The target is a DUF1488 family protein from Caballeronia.

Target sequence: MHARISNPALKAPLPEPQVSADQRTLTFVLPWRGESVTCVVARTALETYFWLAPNADNDRTLTVFRNGFDRIHAVAARKLLARPSKHLELDAVDFAKG

Starting nanobody, numbered sequentially along the chain: QVQLVESGGGLVQAGGSLRLSCAASGRTSSIKVMGWFRQAPGKERDIVAAIDVGDGYGYYADSVKGRFTISRDNAKNTVYLQMNSLKPEDTAVYYCNAGTIMSRREEDYDSWGQGTQVTVSS

Co-folded model of the target and the binder:
Amino acid sequence: MHARISNPALKAPLPEPQVSADQRTLTFVLPWRGESVTCVVARTALETYFWLAPNADNDRTLTVFRNGFDRIHAVAARKLLARPSKHLELDAVDFAKG
Amino acid sequence: QVQLVESGGGLVQAGGSLRLSCAASGRTSSIKVMGWFRQAPGKERDIVAAIDVGDGYGYYADSVKGRFTISRDNAKNTVYLQMNSLKPEDTAVYYCNAGTIMSRREEDYDSWGQGTQVTVSS
């Protein structure tokens, strides 16, 4: 089930975030200036800056991501403003600057 | 606006316990995280613990795991920090905080209390 079905006047719901099979990354889709950017955030960023325990399972990883999303979005947006792309990687170093 | 009021600090001997409380009031419906930072003399503010307001899951700095427990009274917008097995190194001003982003960065927390002193004597 989608996280929620939104108002039909809105665009189709974004795909749910997904933890990779090796659990080293989380992939999500960001609407950005009329387009969709595929973003990949490193698990190490979530562990270092967002309270993810090293042994956390996928459900906890998704919860941590959602609870930190406004900050993750801000970092992604900053990178996209500097260098537009349809694919973006977010590593721990990207969150160290703020 | 959200106001945060801490209580429960004081002087305690090493090995002892204290329970801190933080009551939130005002526009609390947007709060997604509440937590505690501390600042020892001459040091930067350090994270201690945070609680997800939605599911009650507690998160802890490594230095306090197993000794401190964060909890929330769902009806009262109040969080508690139960501090057991206290050490002189726990001496600090403890600040309650609240925000909309669950993070380890102090800059991501929108509201802060005035702080309550905890002193652990040897």

All structures and effects here are computed, by comparing predicted interfaces, and none is measured.

## Trial 1

Problem: Are the binder mutations I101L and R104A tolerated together without loss of affinity?

Solution: No, predicted affinity is lost. In the starting CDR3, I101 rests against target G68, D70 and R71, while R104 lies on target Y49 and W51 and pairs backbones with Y49. The variant cannot be placed reliably, so its contacts are unknown and neither mutation can be singled out. The starting design remains the incumbent.

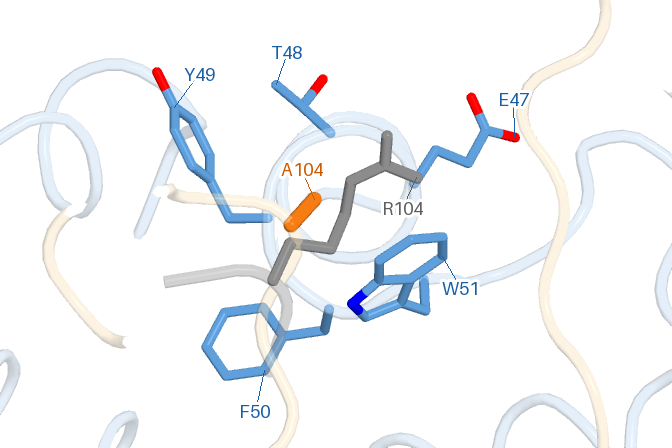
R104A near target Y49 and W51, with the old side chain gray, the new one orange and target residues blue. Each close-up shows one of several predicted models, with close polar atoms joined by dashes; a bond that most other predictions lack is treated as absent in the text.

## Trial 2

Problem: Does the variant with S103D and R104F outperform the incumbent at binding?

Solution: No, it is predicted to underperform. Binder S103 touches target F50 and makes a backbone hydrogen bond with W51, so both mutations alter the segment holding this target loop. No dependable pose emerges. A charge beside aromatic rings may be costly, as may a rigid ring replacing flexible arginine.

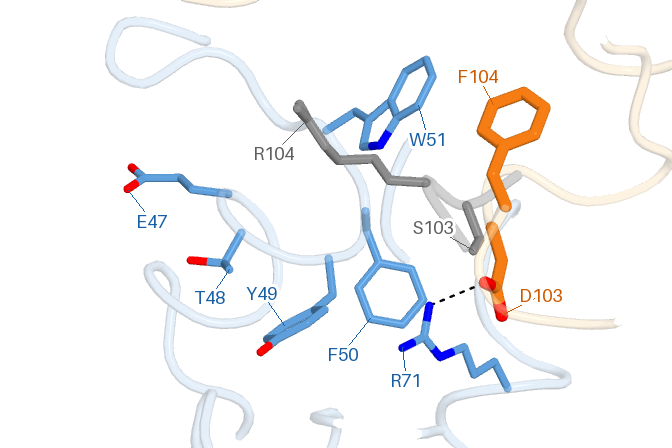
S103D and R104F beside target Y49, F50 and W51.

## Trial 3

Problem: Would you expect D55E with S103Y to help this binder engage the target?

Solution: No, the pair is expected to hinder engagement. D55, in the binder's CDR2, forms a salt bridge with target R60, and glutamate carries that charge farther out. Tyrosine may be too bulky where S103 meets target F50. Both explanations are tentative because the variant's placement is uncertain.

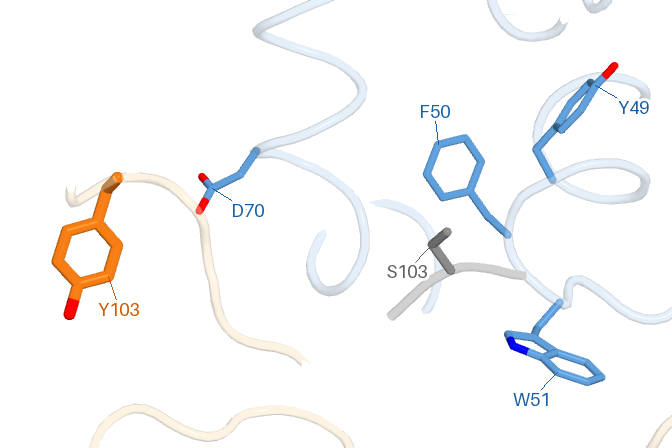
S103Y near target F50 and W51, overlaid on the incumbent's pose.

## Trial 4

Problem: Does D108E reduce how well the binder holds onto the target?

Solution: Yes, the modelled hold is reduced. D108 in CDR3 leans on target R71 and forms a salt bridge with it. Glutamate keeps the charge, yet the variant finds no convincing pose, suggesting that side-chain length matters here.

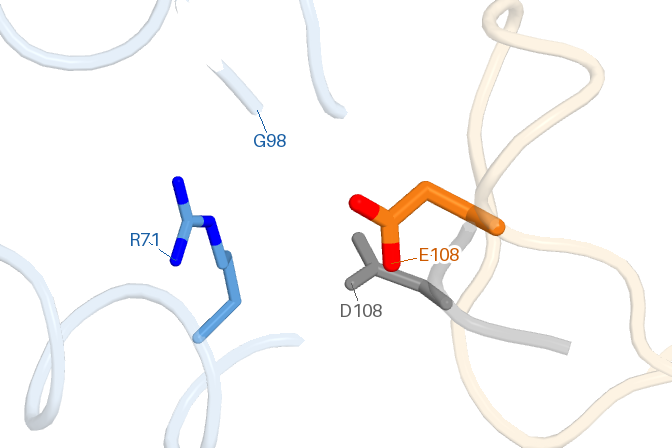
D108E with target R71 and G98.

## Trial 5

Problem: For the variant with M102A and R105Y, indicate the direction of any change in binding.

Solution: Upward: predicted binding improves greatly. R105 in CDR3 puts a positive charge close to target R71, also positive. Tyrosine instead nestles against target Y49, R71 and F95 and hydrogen-bonds to the F95 backbone. Binder A102 keeps methionine's packing and backbone bond with target N67, while binder I101 loses its packing on R71.

Trading repulsion for packing plausibly explains the gain, although the two mutations are not separated. Both enter the new incumbent.

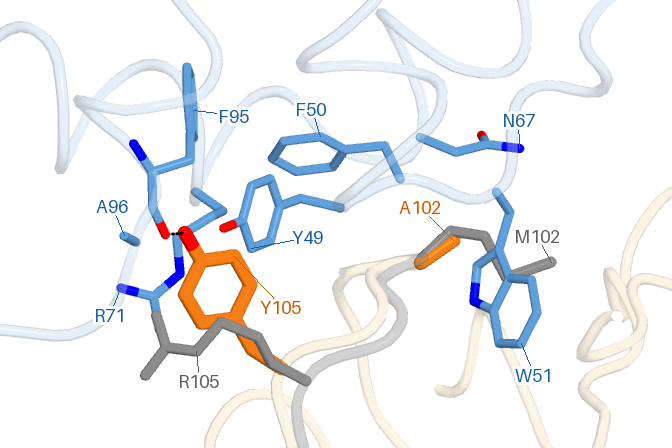
M102A and R105Y among target Y49, N67, R71 and F95.

## Trial 6

Problem: Tell me what Y57F with Y105D does to affinity for the target.

Solution: The pair lowers predicted affinity sharply. In CDR2, F57 still lies against target R60, as tyrosine does. Binder D105 gains a salt bridge to target R71, and binder I101 touches R71 again, but position 105 gives up its packing and its bond to target F95. That loss is the likelier cause, though Y57F may contribute.

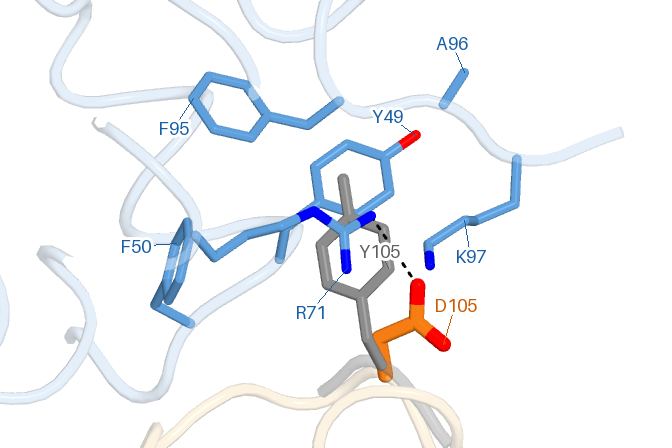
Y105D facing target Y49, R71 and F95.

## Trial 7

Problem: Are Y59K and Y105N tolerated without loss of affinity?

Solution: No, much of the computed affinity is lost. Two binder rings disappear: Y59 in CDR2, which covers target W51, and Y105, which meets target Y49, R71 and F95. The new contacts cannot be established, but lysine and asparagine probably replace those broad surfaces poorly.

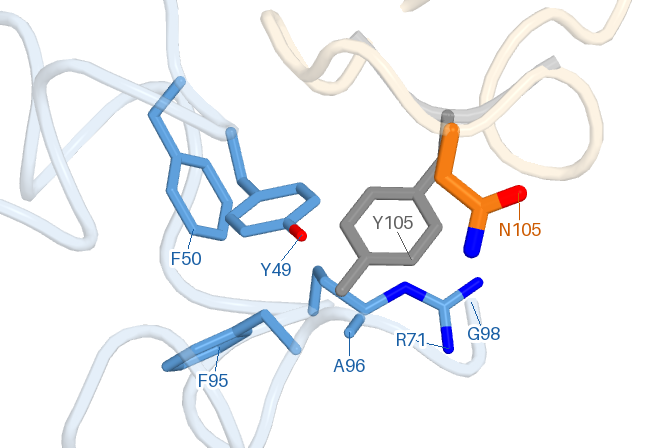
Y105N near target Y49, R71 and F95.

## Trial 8

Problem: Does the A102I variant outperform the incumbent at binding?

Solution: Yes, it is predicted to outperform. Like alanine, isoleucine contacts target N67 and pairs backbones with it, so no new partner explains the gain. The larger, beta-branched side chain may fill space better or steady CDR3. A102I is carried forward.

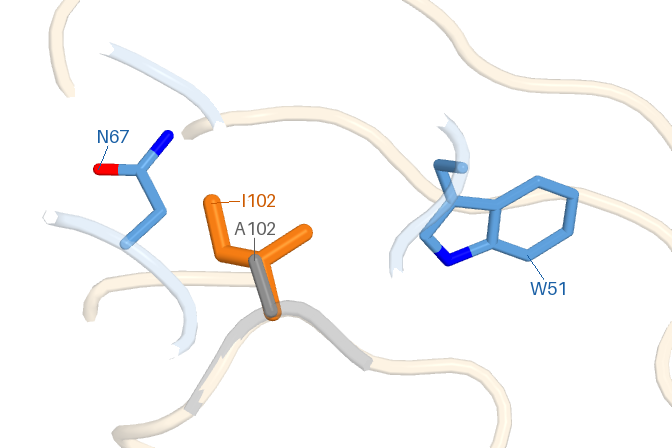
A102I beside target W51 and N67.

## Trial 9

Problem: Would you expect Y57S with E107R to help this binder engage the target?

Solution: No, modelled engagement suffers badly. Binder Y57 rests on target R60, while E107 in CDR3 only grazes target R71. The variant has no trustworthy pose. Serine removes the ring, and arginine brings positive charge toward R71, so either could be responsible.

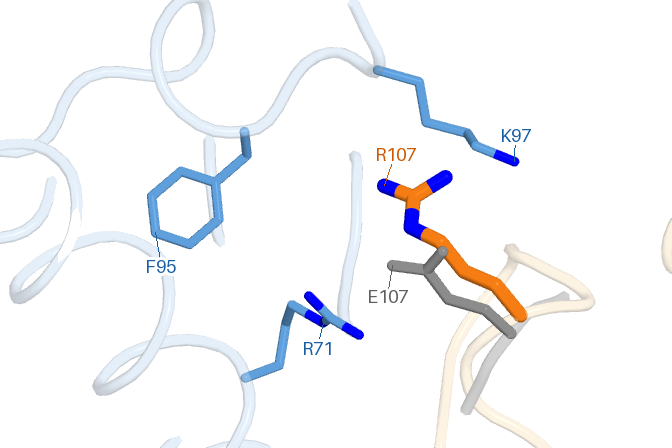
E107R near target R71, F95 and K97, overlaid on the incumbent's pose.

## Trial 10

Problem: Does Y57R loosen the binder's hold on the target?

Solution: Yes, the predicted hold is much weaker. The mutation replaces a neutral ring lying against target R60 with a second positive charge. Repulsion is a reasonable inference, although the complex is too uncertain to show it.

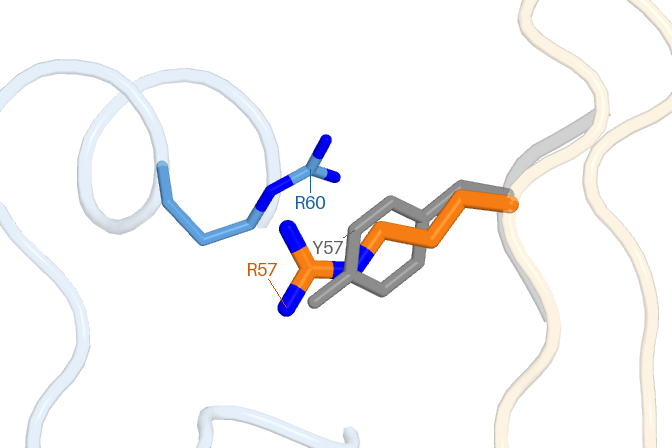
Y57R beside target R60, overlaid on the incumbent's pose.

## Trial 11

Problem: For the variant with Y59L and R104L, which way does binding move, if at all?

Solution: Downward: computed binding deteriorates markedly. Binder Y59 touches target W51 and hydrogen-bonds to R60. Binder R104 lies along target Y49 and W51 and bonds to the backbones of T48 and Y49. Leucine's side chain cannot hydrogen-bond, which may matter at either position, but the variant's arrangement is unresolved.

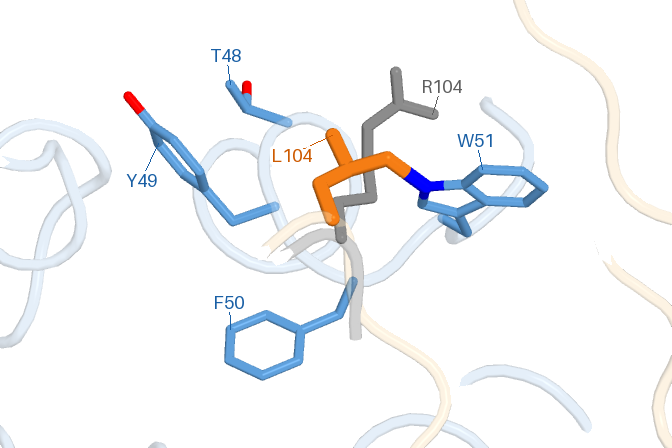
R104L with target T48, Y49 and W51.

## Trial 12

Problem: Tell me what D55E with Y57F does to affinity.

Solution: Together they lower predicted affinity greatly. Both binder positions meet target R60, D55 through a salt bridge and Y57 through packing. Charge and ring are retained, yet no reliable pose results, and the contacts do not say why. D55E also appears in the losing variant of trial 3, which casts suspicion on it without isolating it.

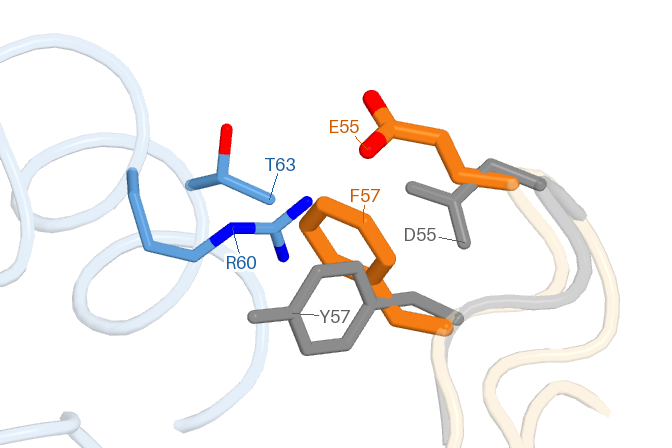
D55E and Y57F near target R60 and T63, overlaid on the incumbent's pose.

## Trial 13

Problem: Is Y105D alone tolerated without loss of affinity?

Solution: No, modelled affinity falls steeply. Binder Y105 here contacts target Y49, R71, F95 and K97 and bonds to the F95 backbone, whereas aspartate offers only a salt bridge to R71. Binder I101 also trades target G68 for R71, and binder D52 loses its hydrogen bond to target N67.

Y105D is thus damaging without the Y57F of trial 6. At this partly aromatic patch, a complementary charge apparently cannot replace packing.

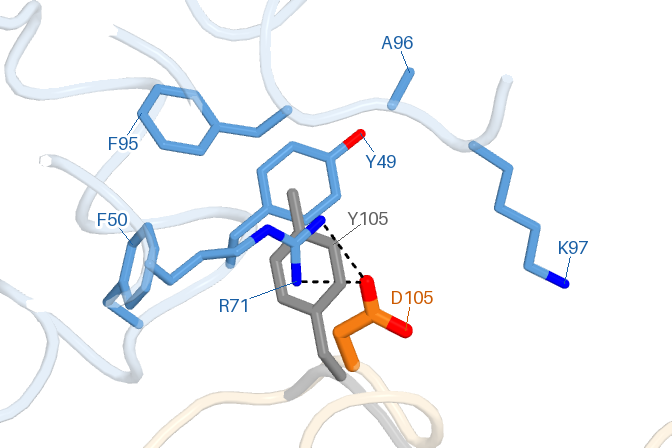
Y105D among target Y49, R71, F95 and K97.

## Trial 14

Problem: Does the variant with D55G and R104G outperform the incumbent at binding?

Solution: No, it is predicted to underperform by a wide margin. The glycines remove the side chains that bridge to target R60 and cover target Y49 and W51, and they may make both binder loops floppier. With no well-defined pose and two mutations, these costs cannot be apportioned.

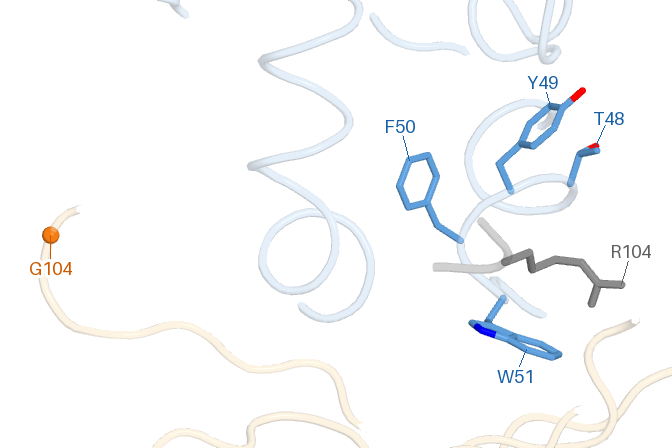
R104G near target T48, Y49 and W51, overlaid on the incumbent's pose.

## Trial 15

Problem: Would you expect I102G with D108E to help this binder engage the target?

Solution: No, they are expected to hinder engagement severely. Binder G102 loses the backbone bond to target N67 and only brushes its surroundings, while binder E108 loses the salt bridge to target R71.

The changes spread: binder Y59, I101 and R104 lose their links to target R60, G68 and T48, respectively. Binder K32 now meets target N67, and binder V33 and F37 meet target W51. This suggests a shifted interface whose new contacts fail to compensate.

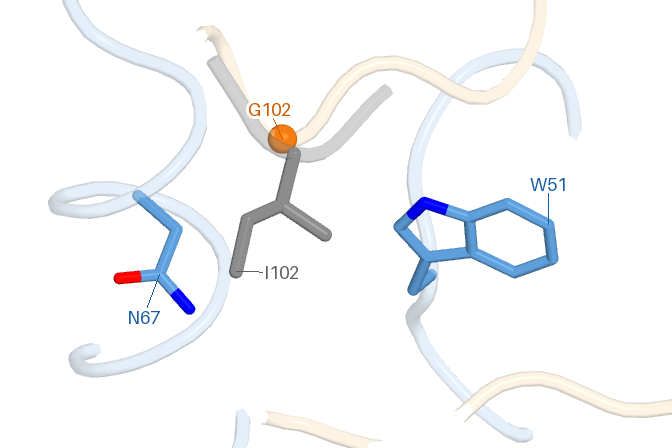
I102G beside target W51 and N67.

## Trial 16

Problem: Do S103V and R104L reduce how well the binder holds on?

Solution: Yes, the computed hold is greatly reduced. Binder S103 and R104 grip the target from T48 to W51 through packing and hydrogen bonds, and the variant cannot be positioned with confidence. Extra hydrophobicity appears insufficient for this aromatic stretch, perhaps because shape and polar groups also count.

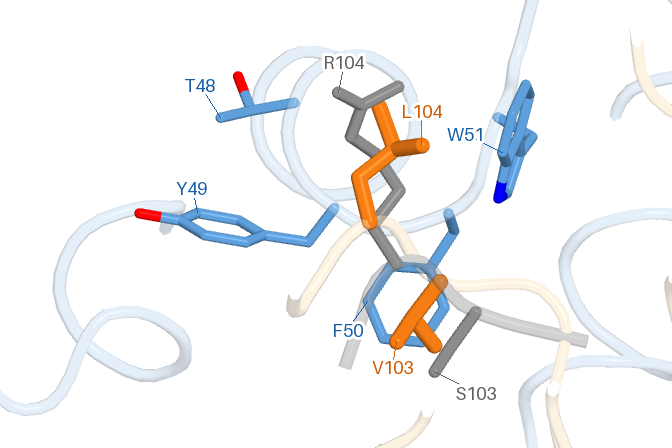
S103V and R104L along target T48, Y49, F50 and W51.

## Trial 17

Problem: For the R104I variant, indicate the direction of any change in binding.

Solution: Downward: predicted binding deteriorates. Isoleucine preserves the packing on target Y49 and W51 and the backbone pairing with Y49, but the hydrogen bond to the target's T48 backbone disappears. Arginine probably suits this site because it combines a long nonpolar stem with a hydrogen-bonding tip.

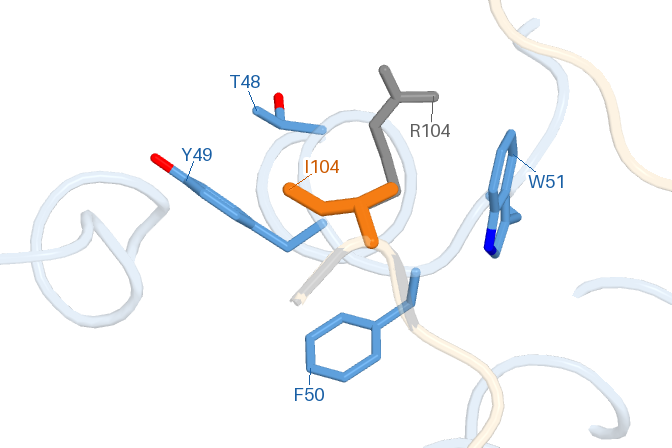
R104I beside target T48, Y49 and W51.

## Trial 18

Problem: Tell me what Y57I with Y105L does to affinity for the target.

Solution: The pair raises predicted affinity. Binder I57 gives up target R60 and has no lasting contact. Binder L105 keeps target Y49 and R71 but lets go of F95 and K97. Binder I101 and D108 gain packing on target R71, while binder D52 and I102 lose their hydrogen bonds to target N67.

A closer fit around R71 may outweigh these losses, but the contacts do not clearly explain the gain, and neither mutation can be credited alone. Both are kept.

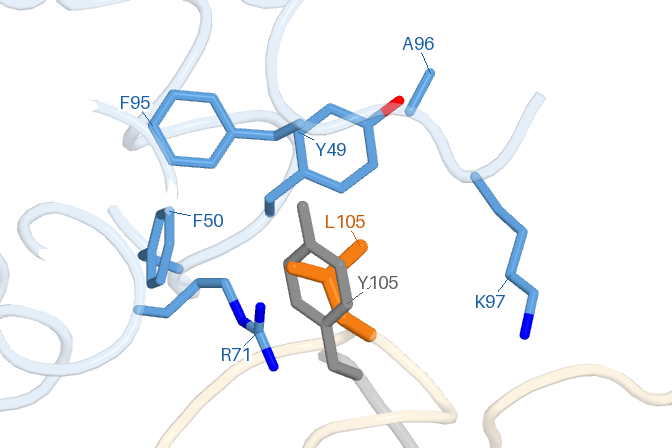
Y105L among target Y49, R71, F95 and K97.

## What the target wants

The best design overall carries Y57I, M102I and R105L relative to the start. It has a confidently modelled interface and is predicted to bind far better than the starting nanobody.

Final sequence: QVQLVESGGGLVQAGGSLRLSCAASGRTSSIKVMGWFRQAPGKERDIVAAIDVGDGIGYYADSVKGRFTISRDNAKNTVYLQMNSLKPEDTAVYYCNAGTIISRLEEDYDSWGQGTQVTVSS

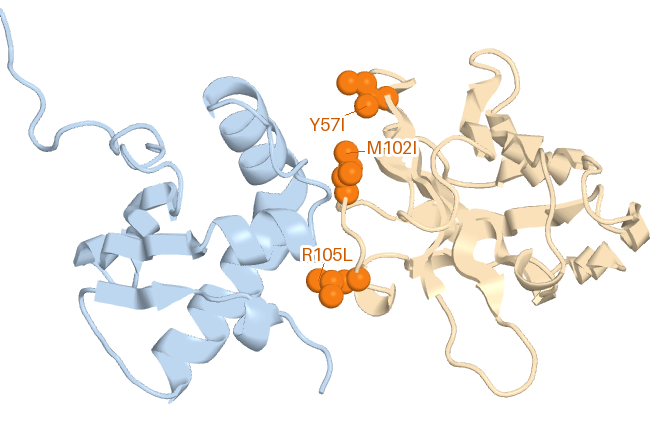
The final complex, with the target pale blue, the binder pale orange and side chains that differ from the start as orange spheres.

The predictions favor an interface carried mainly by CDR3, with binder I101, L105, E107 and D108 gathered around target R71. Position 105 does best with a sizeable uncharged side chain, leucine or tyrosine, that also reaches target Y49. Aspartate is preferred to glutamate at 108, and isoleucine to alanine at 102, against target N67.

Along target T48 to W51, they favor keeping the binder's small S103 and long, hydrogen-bonding R104. Binder framework I47 and CDR2 A50 and Y59 complete the packing on W51, with Y59 also bonding to target R60. The case for S103 and Y59 rests on paired mutations only.

The predictions argue against arginine at binder position 57, although a ring there is dispensable, and more tentatively against positive charge near target R71. They also discourage giving up packing at 105 for a salt bridge, or putting glycine in place of contacting loop residues.